# Binder design review: a CSD domain-containing protein from Chondromyces

Target sequence: MATGTVFYFSKDKGMGVIKQDGDDAQVRVLAADIEEPETKHLITGQKVEFEVSAGAEALRALNVRVV

Starting binder sequence: SKFQRIVERAIEEAESESEREALELLLLFIDAVENVDLSREQVREWARRARRMFSRRNIRRMIEIAEEVRREMEKEGNPSAKKVREFIEFLRQQ

Computed backbone of the complex, before any changes:
């Protein structure tokens, strides 16, 4: 379980980037992986919890929740 | 926008998942430039994070597509071209 802050999220594109706490890593997020029941987008500056998974070169956030 | 479509077309043509990941970050940057008045320092931060995330090959690919976007913006007098130029400059710094 990792935490971070939303760096940017495009509602139109259904994707964004999270700045991971601690090591300042950038982690990508897809709308489909947001665990909020009614909202499949994030807002810059929101604090989030997530699981980190590997992509090809980019990290991916899964089970993203606003905290 | 027609500028985002340039990047989207490159994503459709991408030959690897890592290339797609890099071009998706570029797409988000172009989206941000068109929707937010980014400062030069914010553009530097976008570029710094991209360079930490992706290989030299995929950074070079991002630059190629970003240059195409910059050229089209300049042809139309779009003021966002300045921010795209700054992004490219920061990506090239090593």
């Amino acid at each position: 379980m990792a935490t971070g802050t939303v760096f940017y999220f495009s509602k139109d594109k259904g994707m964004g980037v999270i700045k991971q706490d601690g090591d300042d890593a950038q982690v990508r997020v897809l709308a489909a992986d947001i665990e909020e029941p009614e909202t499949k987008h994030l807002i810059t500056g929101q604090k989030v919890e997530f699981e980190v998974s590997a992509g090809a070169e980019a990290l991916r956030a899964l089970n993203v929740r606003v905290v | 926008s027609k500028f985002q479509r340039i990047v989207e077309r490159a994503i459709e043509e991408a030959e690897s998942e890592s290339e797609r990941e890099a071009l998706e970050l570029l797409l988000l940057f172009i989206d941000a430039v068109e929707n937010v008045d980014l400062s030069r320092e914010q553009v530097r931060e976008w570029a710094r994070r991209a360079r930490r995330m992706f290989s030299r090959r995929n950074i070079r690919r991002m630059i190629e597509i970003a240059e195409e976007v910059r050229r089209e913006m300049e042809k139309e007098g779009n003021p966002s071209a300045k921010k795209v130029r700054e992004f490219i400059e920061f990506l090239r710094q090593q």

Every structure and binding outcome described here comes from computation, not from experiment.

## E21R

With E21R, the predicted interaction with the target suffers. Glu21, in the binder's second helix, forms a salt bridge with target Arg28 and hydrogen bonds to the backbone of the target's Ala56–Ala58 loop. Arginine gives these up and sets one positive charge beside another, which probably explains the loss. The starting design remains the incumbent.

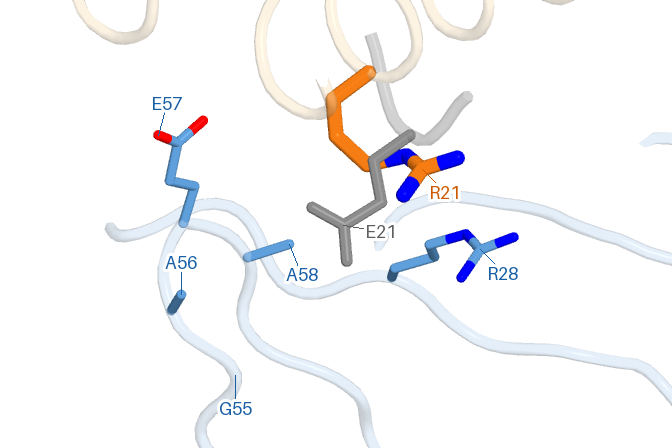
E21R near target Arg28 and Gly55–Ala58, with the old side chain in gray, the new one in orange and target residues in blue. In every panel, a dashed line is a polar contact in that particular model; a bond that most other predictions lack is treated as absent in the text.

## E21A, L27Y and R48K

Edited by E21A, L27Y and R48K, the binder is expected to bind far less strongly. Ala21 is too short for the glutamate's polar bonds. Tyr27, also in helix 2, keeps the leucine's contact with target Lys13 but loses Met15, and Lys48 in helix 3 drops the salt bridge to target Asp24. The blame cannot be divided among the swaps, and none is kept.

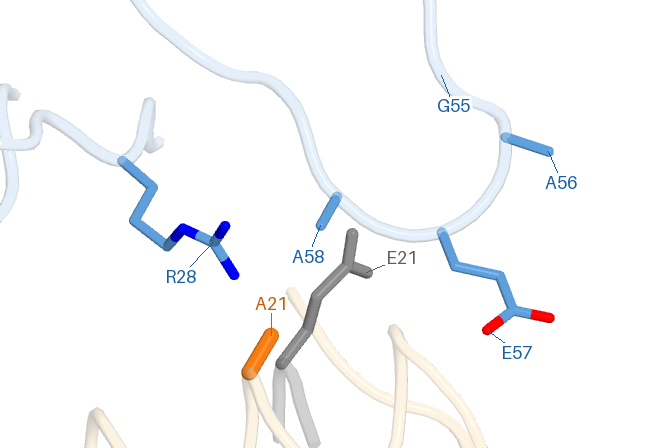
E21A beside target Arg28 and the Gly55–Ala58 loop.

## R49M

As a result of R49M, predicted affinity increases. In the binder's third helix, Arg49 pairs with target Asp24 but also sits near the like charge of target Lys19. Methionine keeps the contacts with target Phe7 and Gln26 and adds Val17, while binder Glu45 gains a salt bridge to Lys19. A neutral, flexible chain seems to suit this partly hydrophobic patch, even though binder positions 48 and 49 both lose their bridges to Asp24. This mutant becomes the incumbent.

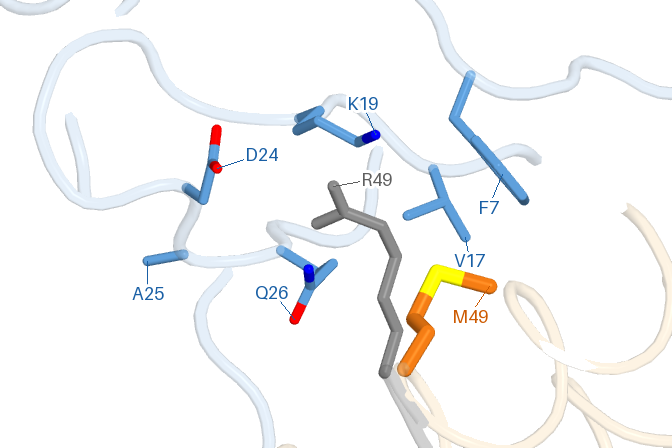
R49M among target Phe7, Val17, Lys19, Asp24 and Gln26.

## L25F

The modelled interaction is essentially unaffected by L25F. Leu25 in binder helix 2 only grazes target Val17, whereas phenylalanine rests against it. The fuller contact brings no clear gain, so the incumbent stays.

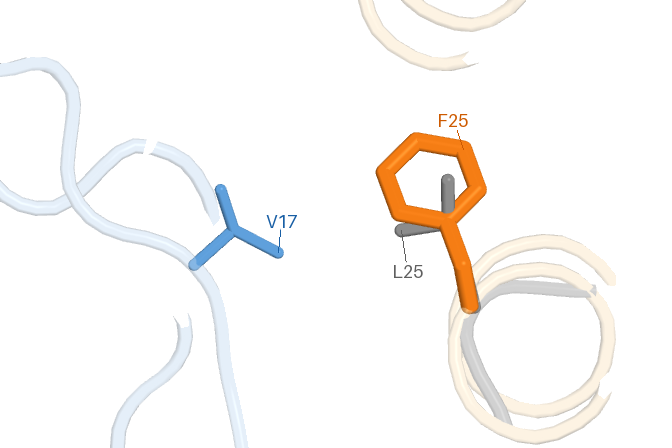
L25F next to target Val17.

## L28S, D31M and F54Y

With L28S, D31M and F54Y, the binder is predicted to bind much more weakly. In the incumbent, Leu28 lies against target Tyr8, Met15 and Gly16, Asp31 hydrogen-bonds to target Tyr8 and Ser10, and the loop residue Phe54 leans on target Glu57 and Ala58. The mutant cannot be placed reliably, so its contacts are unknown. Losing a hydrophobic anchor and a nearby hydrogen-bond acceptor is a plausible cause, and the swaps are dropped.

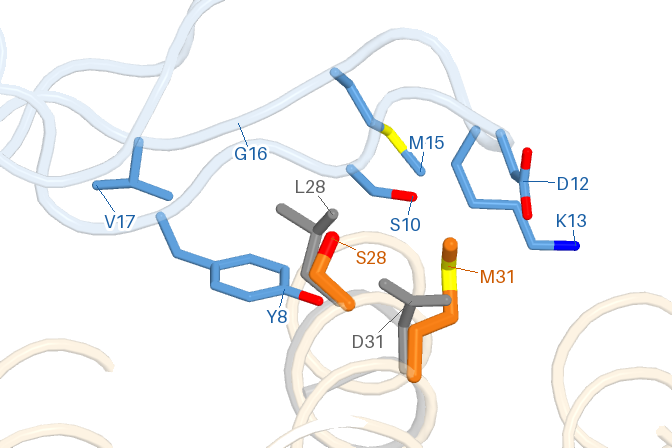
L28S and D31M near target Tyr8, Ser10, Met15 and Gly16, with the mutant laid onto the incumbent's pose.

## R70E

After R70E, computed affinity holds. Position 70 in binder helix 4 has no lasting contact with the target in either form, which is probably why it tolerates a charge reversal. Binder Arg52 picks up a salt bridge to target Asp24, to no evident benefit. The swap is not retained.

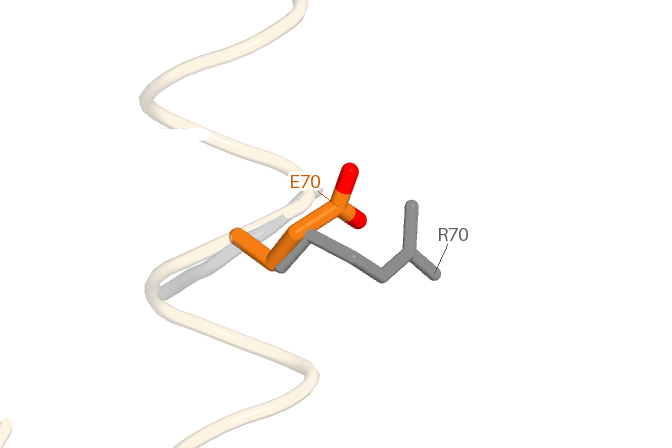
R70E, with no target residue close enough to be drawn.

## M49W, F54R and N58H

The predicted interaction suffers badly under M49W, F54R and N58H. Trp49 still meets target Val17 and Gln26 but loses Phe7. Arg54 stays with target Glu57 but leaves Ala58, and His58 in helix 4 lacks the asparagine's hydrogen bond to Glu57. Binder Ala32 and Ser55 also lose hydrogen bonds, suggesting a widely disturbed fit that cannot be traced to one swap. The incumbent stands.

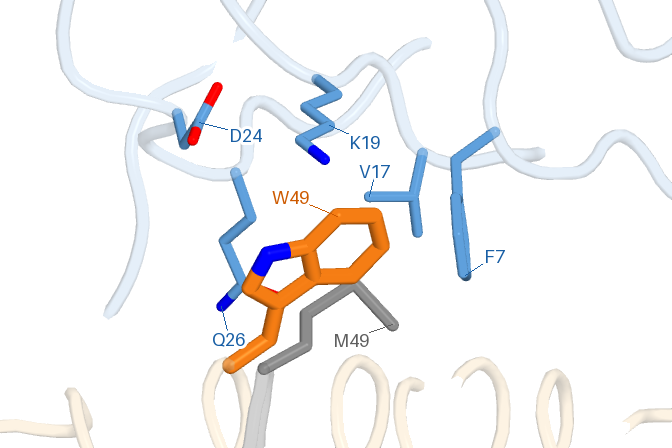
M49W among target Phe7, Val17, Lys19, Asp24 and Gln26.

## S18A

Edited by S18A, the binder is expected to bind about as strongly. Serine and alanine at this helix 2 position both rest against target Glu57, so the hydroxyl appears dispensable. The incumbent keeps its serine.

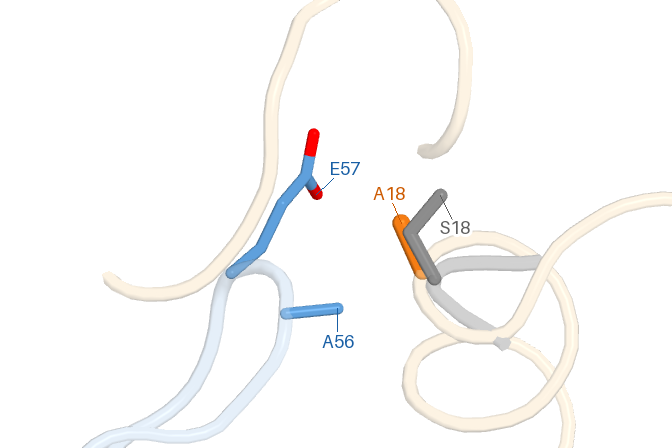
S18A beside target Ala56 and Glu57.

## Q4F, E21Y and E24D

As a result of Q4F, E21Y and E24D, predicted affinity falls steeply. Phe4 in helix 1 replaces a hydrogen bond to target Lys13 with simple contact. Asp24 on the binder preserves the glutamate's contact with target Met15 and its bridge to target Arg28. Tyr21 loses both its own bridge and the loop hydrogen bonds, and binder Glu17 and Phe54 come off that loop. Position 21 is the likeliest culprit, though this mutant cannot prove it. Nothing carries forward.

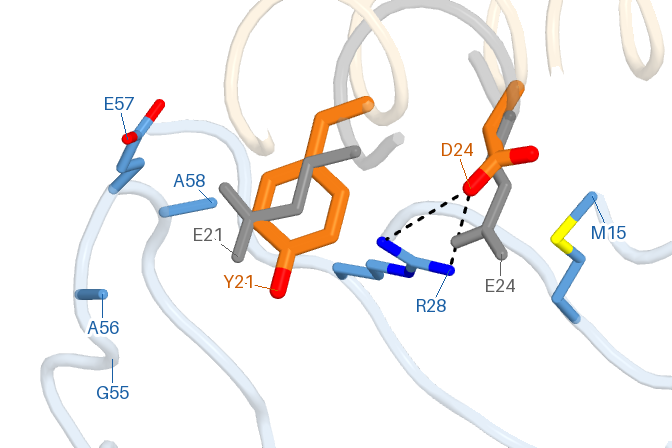
E21Y and E24D near target Met15, Arg28 and Gly55–Ala58.

## L28F, D31T and M49K

The modelled interaction deteriorates sharply with L28F, D31T and M49K. No trustworthy placement emerges, so only chemistry offers clues. Phenylalanine may crowd the site by target Tyr8 and Gly16, threonine may not reproduce the aspartate's hydrogen bonds, and lysine would return positive charge to the vicinity of target Lys19. The incumbent is unchanged.

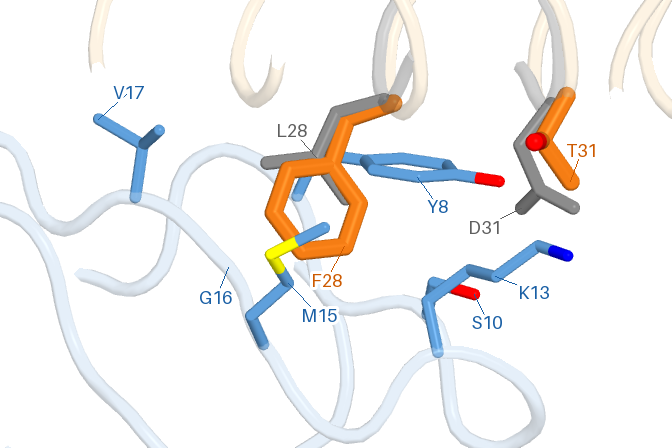
L28F and D31T near target Tyr8, Ser10, Met15 and Gly16, with the mutant superimposed on the incumbent's pose.

## E21S, E24L and R52A

Carrying E21S, E24L and R52A, the binder is predicted to bind far less strongly. Ser21 makes a backbone hydrogen bond with target Arg28 but releases the loop, and Leu24 keeps only target Met15, leaving Arg28 without an acidic partner. Ala52 in helix 3 gives up a hydrogen bond to the backbone of target Asp23 and merely brushes Gln26. The lost charge pairing probably matters, and the mutant is set aside.

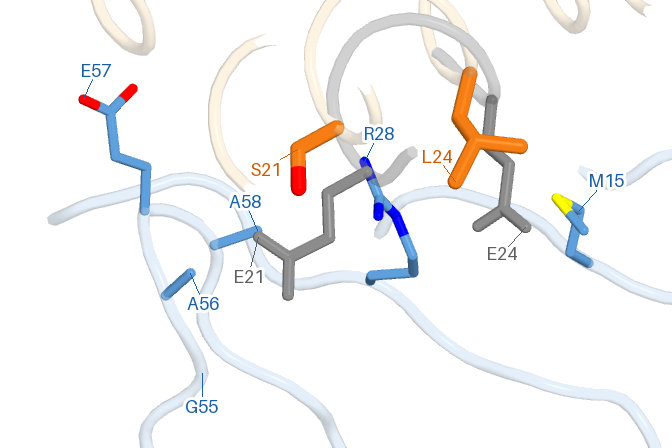
E21S and E24L near target Met15, Arg28 and Gly55–Ala58.

## E21Y

With E21Y alone, computed affinity drops sharply. Tyrosine contacts target Arg28 and Ala58 and hydrogen-bonds to the Arg28 backbone, but it replaces neither the salt bridge nor the bonds to the loop. Binder Phe54 loses its hold on that loop too. This swap is thus enough to produce a large loss without Q4F or E24D, and Glu21 stays.

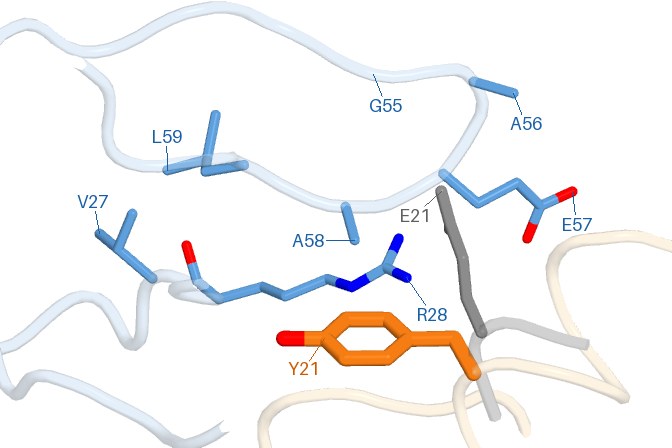
E21Y beside target Val27, Arg28 and Gly55–Leu59.

## L28F

The predicted interaction suffers greatly from L28F alone. Binder Leu28 nestles against target Tyr8, Met15 and Gly16, while the phenylalanine mutant finds no dependable binding position. Since both side chains are hydrophobic, shape is the likely issue: a rigid ring may not fit so close to the target's strands. Leucine is retained.

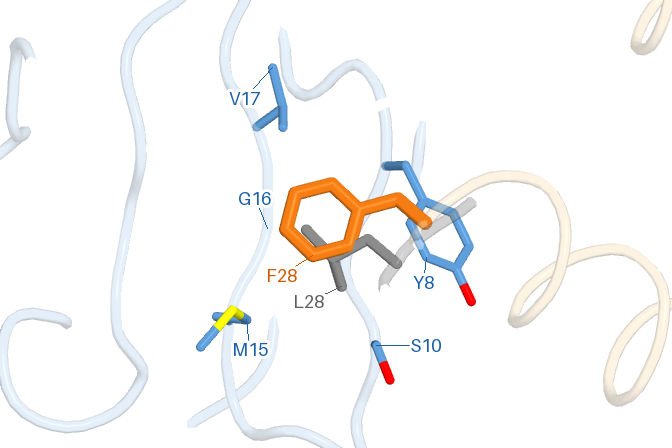
L28F among target Tyr8, Ser10, Met15, Gly16 and Val17.

## E24M

Edited by E24M, the binder is expected to bind less strongly. Methionine maintains the contact with target Met15 but cannot form a salt bridge to target Arg28, and binder Glu21 loses its bridge as well. Hydrophobic contact apparently cannot substitute for the charge here, so the incumbent stands.

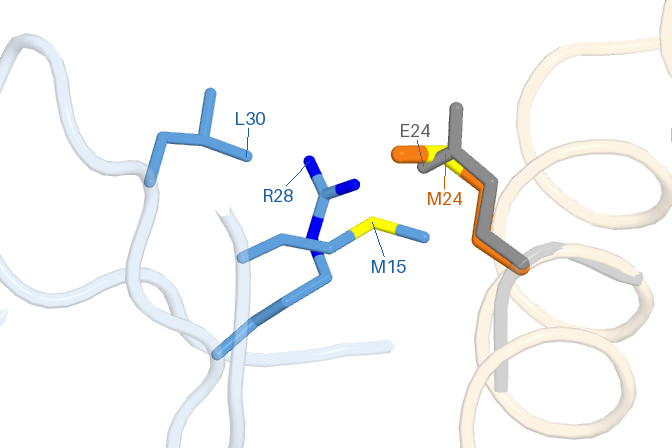
E24M near target Met15, Arg28 and Leu30.

## Q4A, S18A and W46F

After Q4A, S18A and W46F, predicted affinity holds. Ala4 forfeits the hydrogen bond to target Lys13, Ala18 still touches target Glu57, and Phe46 in helix 3 meets target Phe7 and Tyr8 as tryptophan does. The smaller ring seems sufficient and the Gln4 bond nonessential, but the mutant does not displace the incumbent.

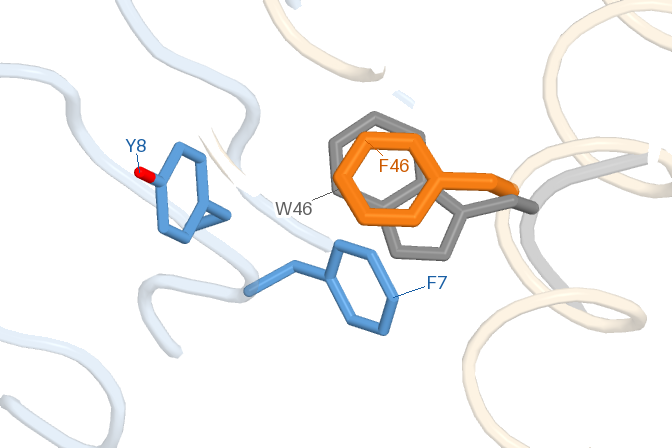
W46F against target Phe7 and Tyr8.

## S18A, L25F and R52N

The modelled interaction benefits from S18A, L25F and R52N together. Ala18 keeps the contact with target Glu57, and Phe25 settles against target Val17. Asn52 exchanges the arginine's hydrogen bond to the target's Asp23 backbone for bonds to the Asp24 backbone and Gln26. Binder Arg48 regains its bridge to target Asp24, although it also nears Lys19. S18A and L25F are each neutral alone, which hints at R52N or a joint effect, but R52N is never tested by itself. All three swaps enter the incumbent.

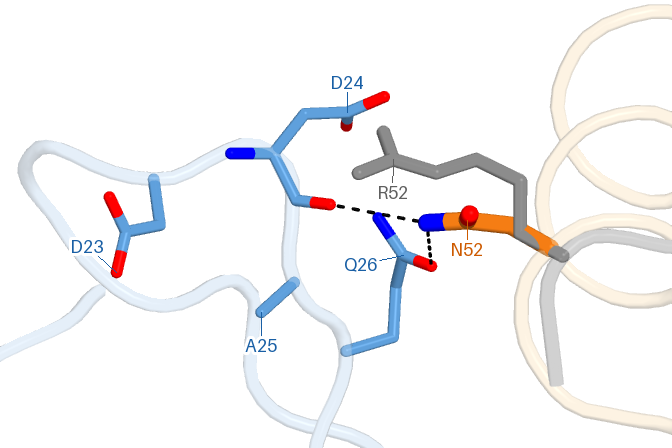
R52N beside target Asp23, Asp24, Ala25 and Gln26.

## Q4A, W46F and E86Q

With Q4A, W46F and E86Q, the binder is predicted to bind about as strongly. Ala4 again loses the hydrogen bond to target Lys13, Phe46 preserves the aromatic contacts, and position 86 in helix 5 makes no persistent contact either way. Binder Leu28 gains target Val17, while Glu21 loses its salt bridge and Ala32 its hydrogen bond to target Tyr8. The contacts do not explain why these shifts even out. The incumbent stays.

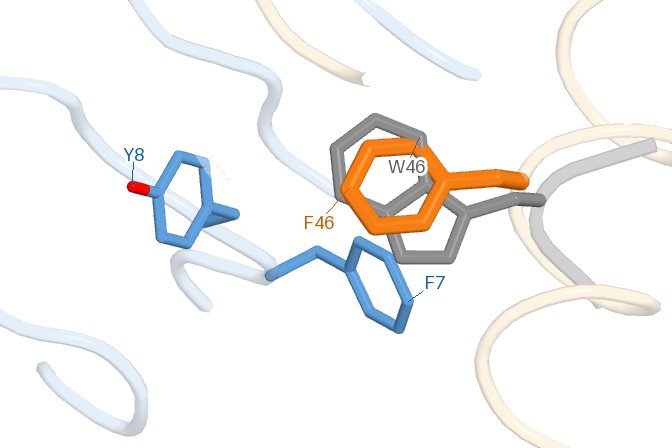
W46F next to target Phe7 and Tyr8.

## The final design

The best design carries S18A, L25F, R49M and R52N. Its interface is modelled with confidence, and it is predicted to bind far better than the starting design.

Final binder sequence: SKFQRIVERAIEEAESEAEREALEFLLLFIDAVENVDLSREQVREWARMARNMFSRRNIRRMIEIAEEVRREMEKEGNPSAKKVREFIEFLRQQ

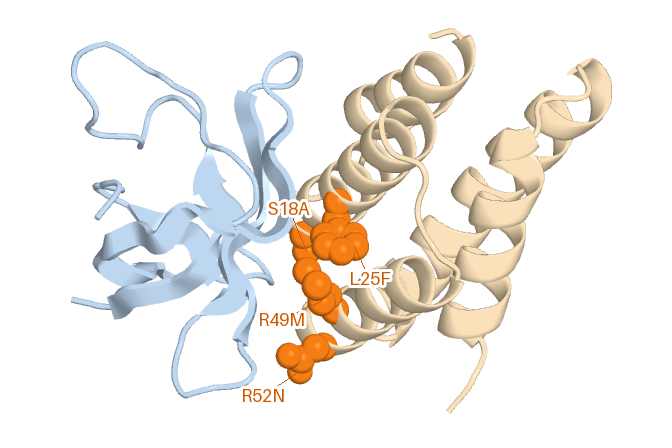
The final complex, with the target in pale blue, the binder in pale orange and side chains that differ from the start as orange spheres.

## What this target wants

The predictions favor a binder whose second and third helices cover the target's Phe7, Tyr8, Met15 and Val17 with well-fitted hydrophobic side chains. That means leucine at binder position 28, methionine rather than arginine at 49, and an aromatic ring at 46, where tryptophan and phenylalanine both serve.

They also favor acidic residues facing target Arg28. Binder Glu21 ties that arginine to the Ala56–Ala58 backbone, and every mutant replacing it fares worse, while binder Glu24 adds a charge that methionine cannot make up for. Asp31, Asn52, Phe54 and Asn58 supply further binder contacts worth preserving, although their individual value is untested. Binder positions 4, 18, 25, 70 and 86 tolerate the swaps tried.

The predictions argue against positive charge at binder position 21 or 49, a bulky ring at 21 or 28, and trading the acid at 24 for hydrophobic contact alone.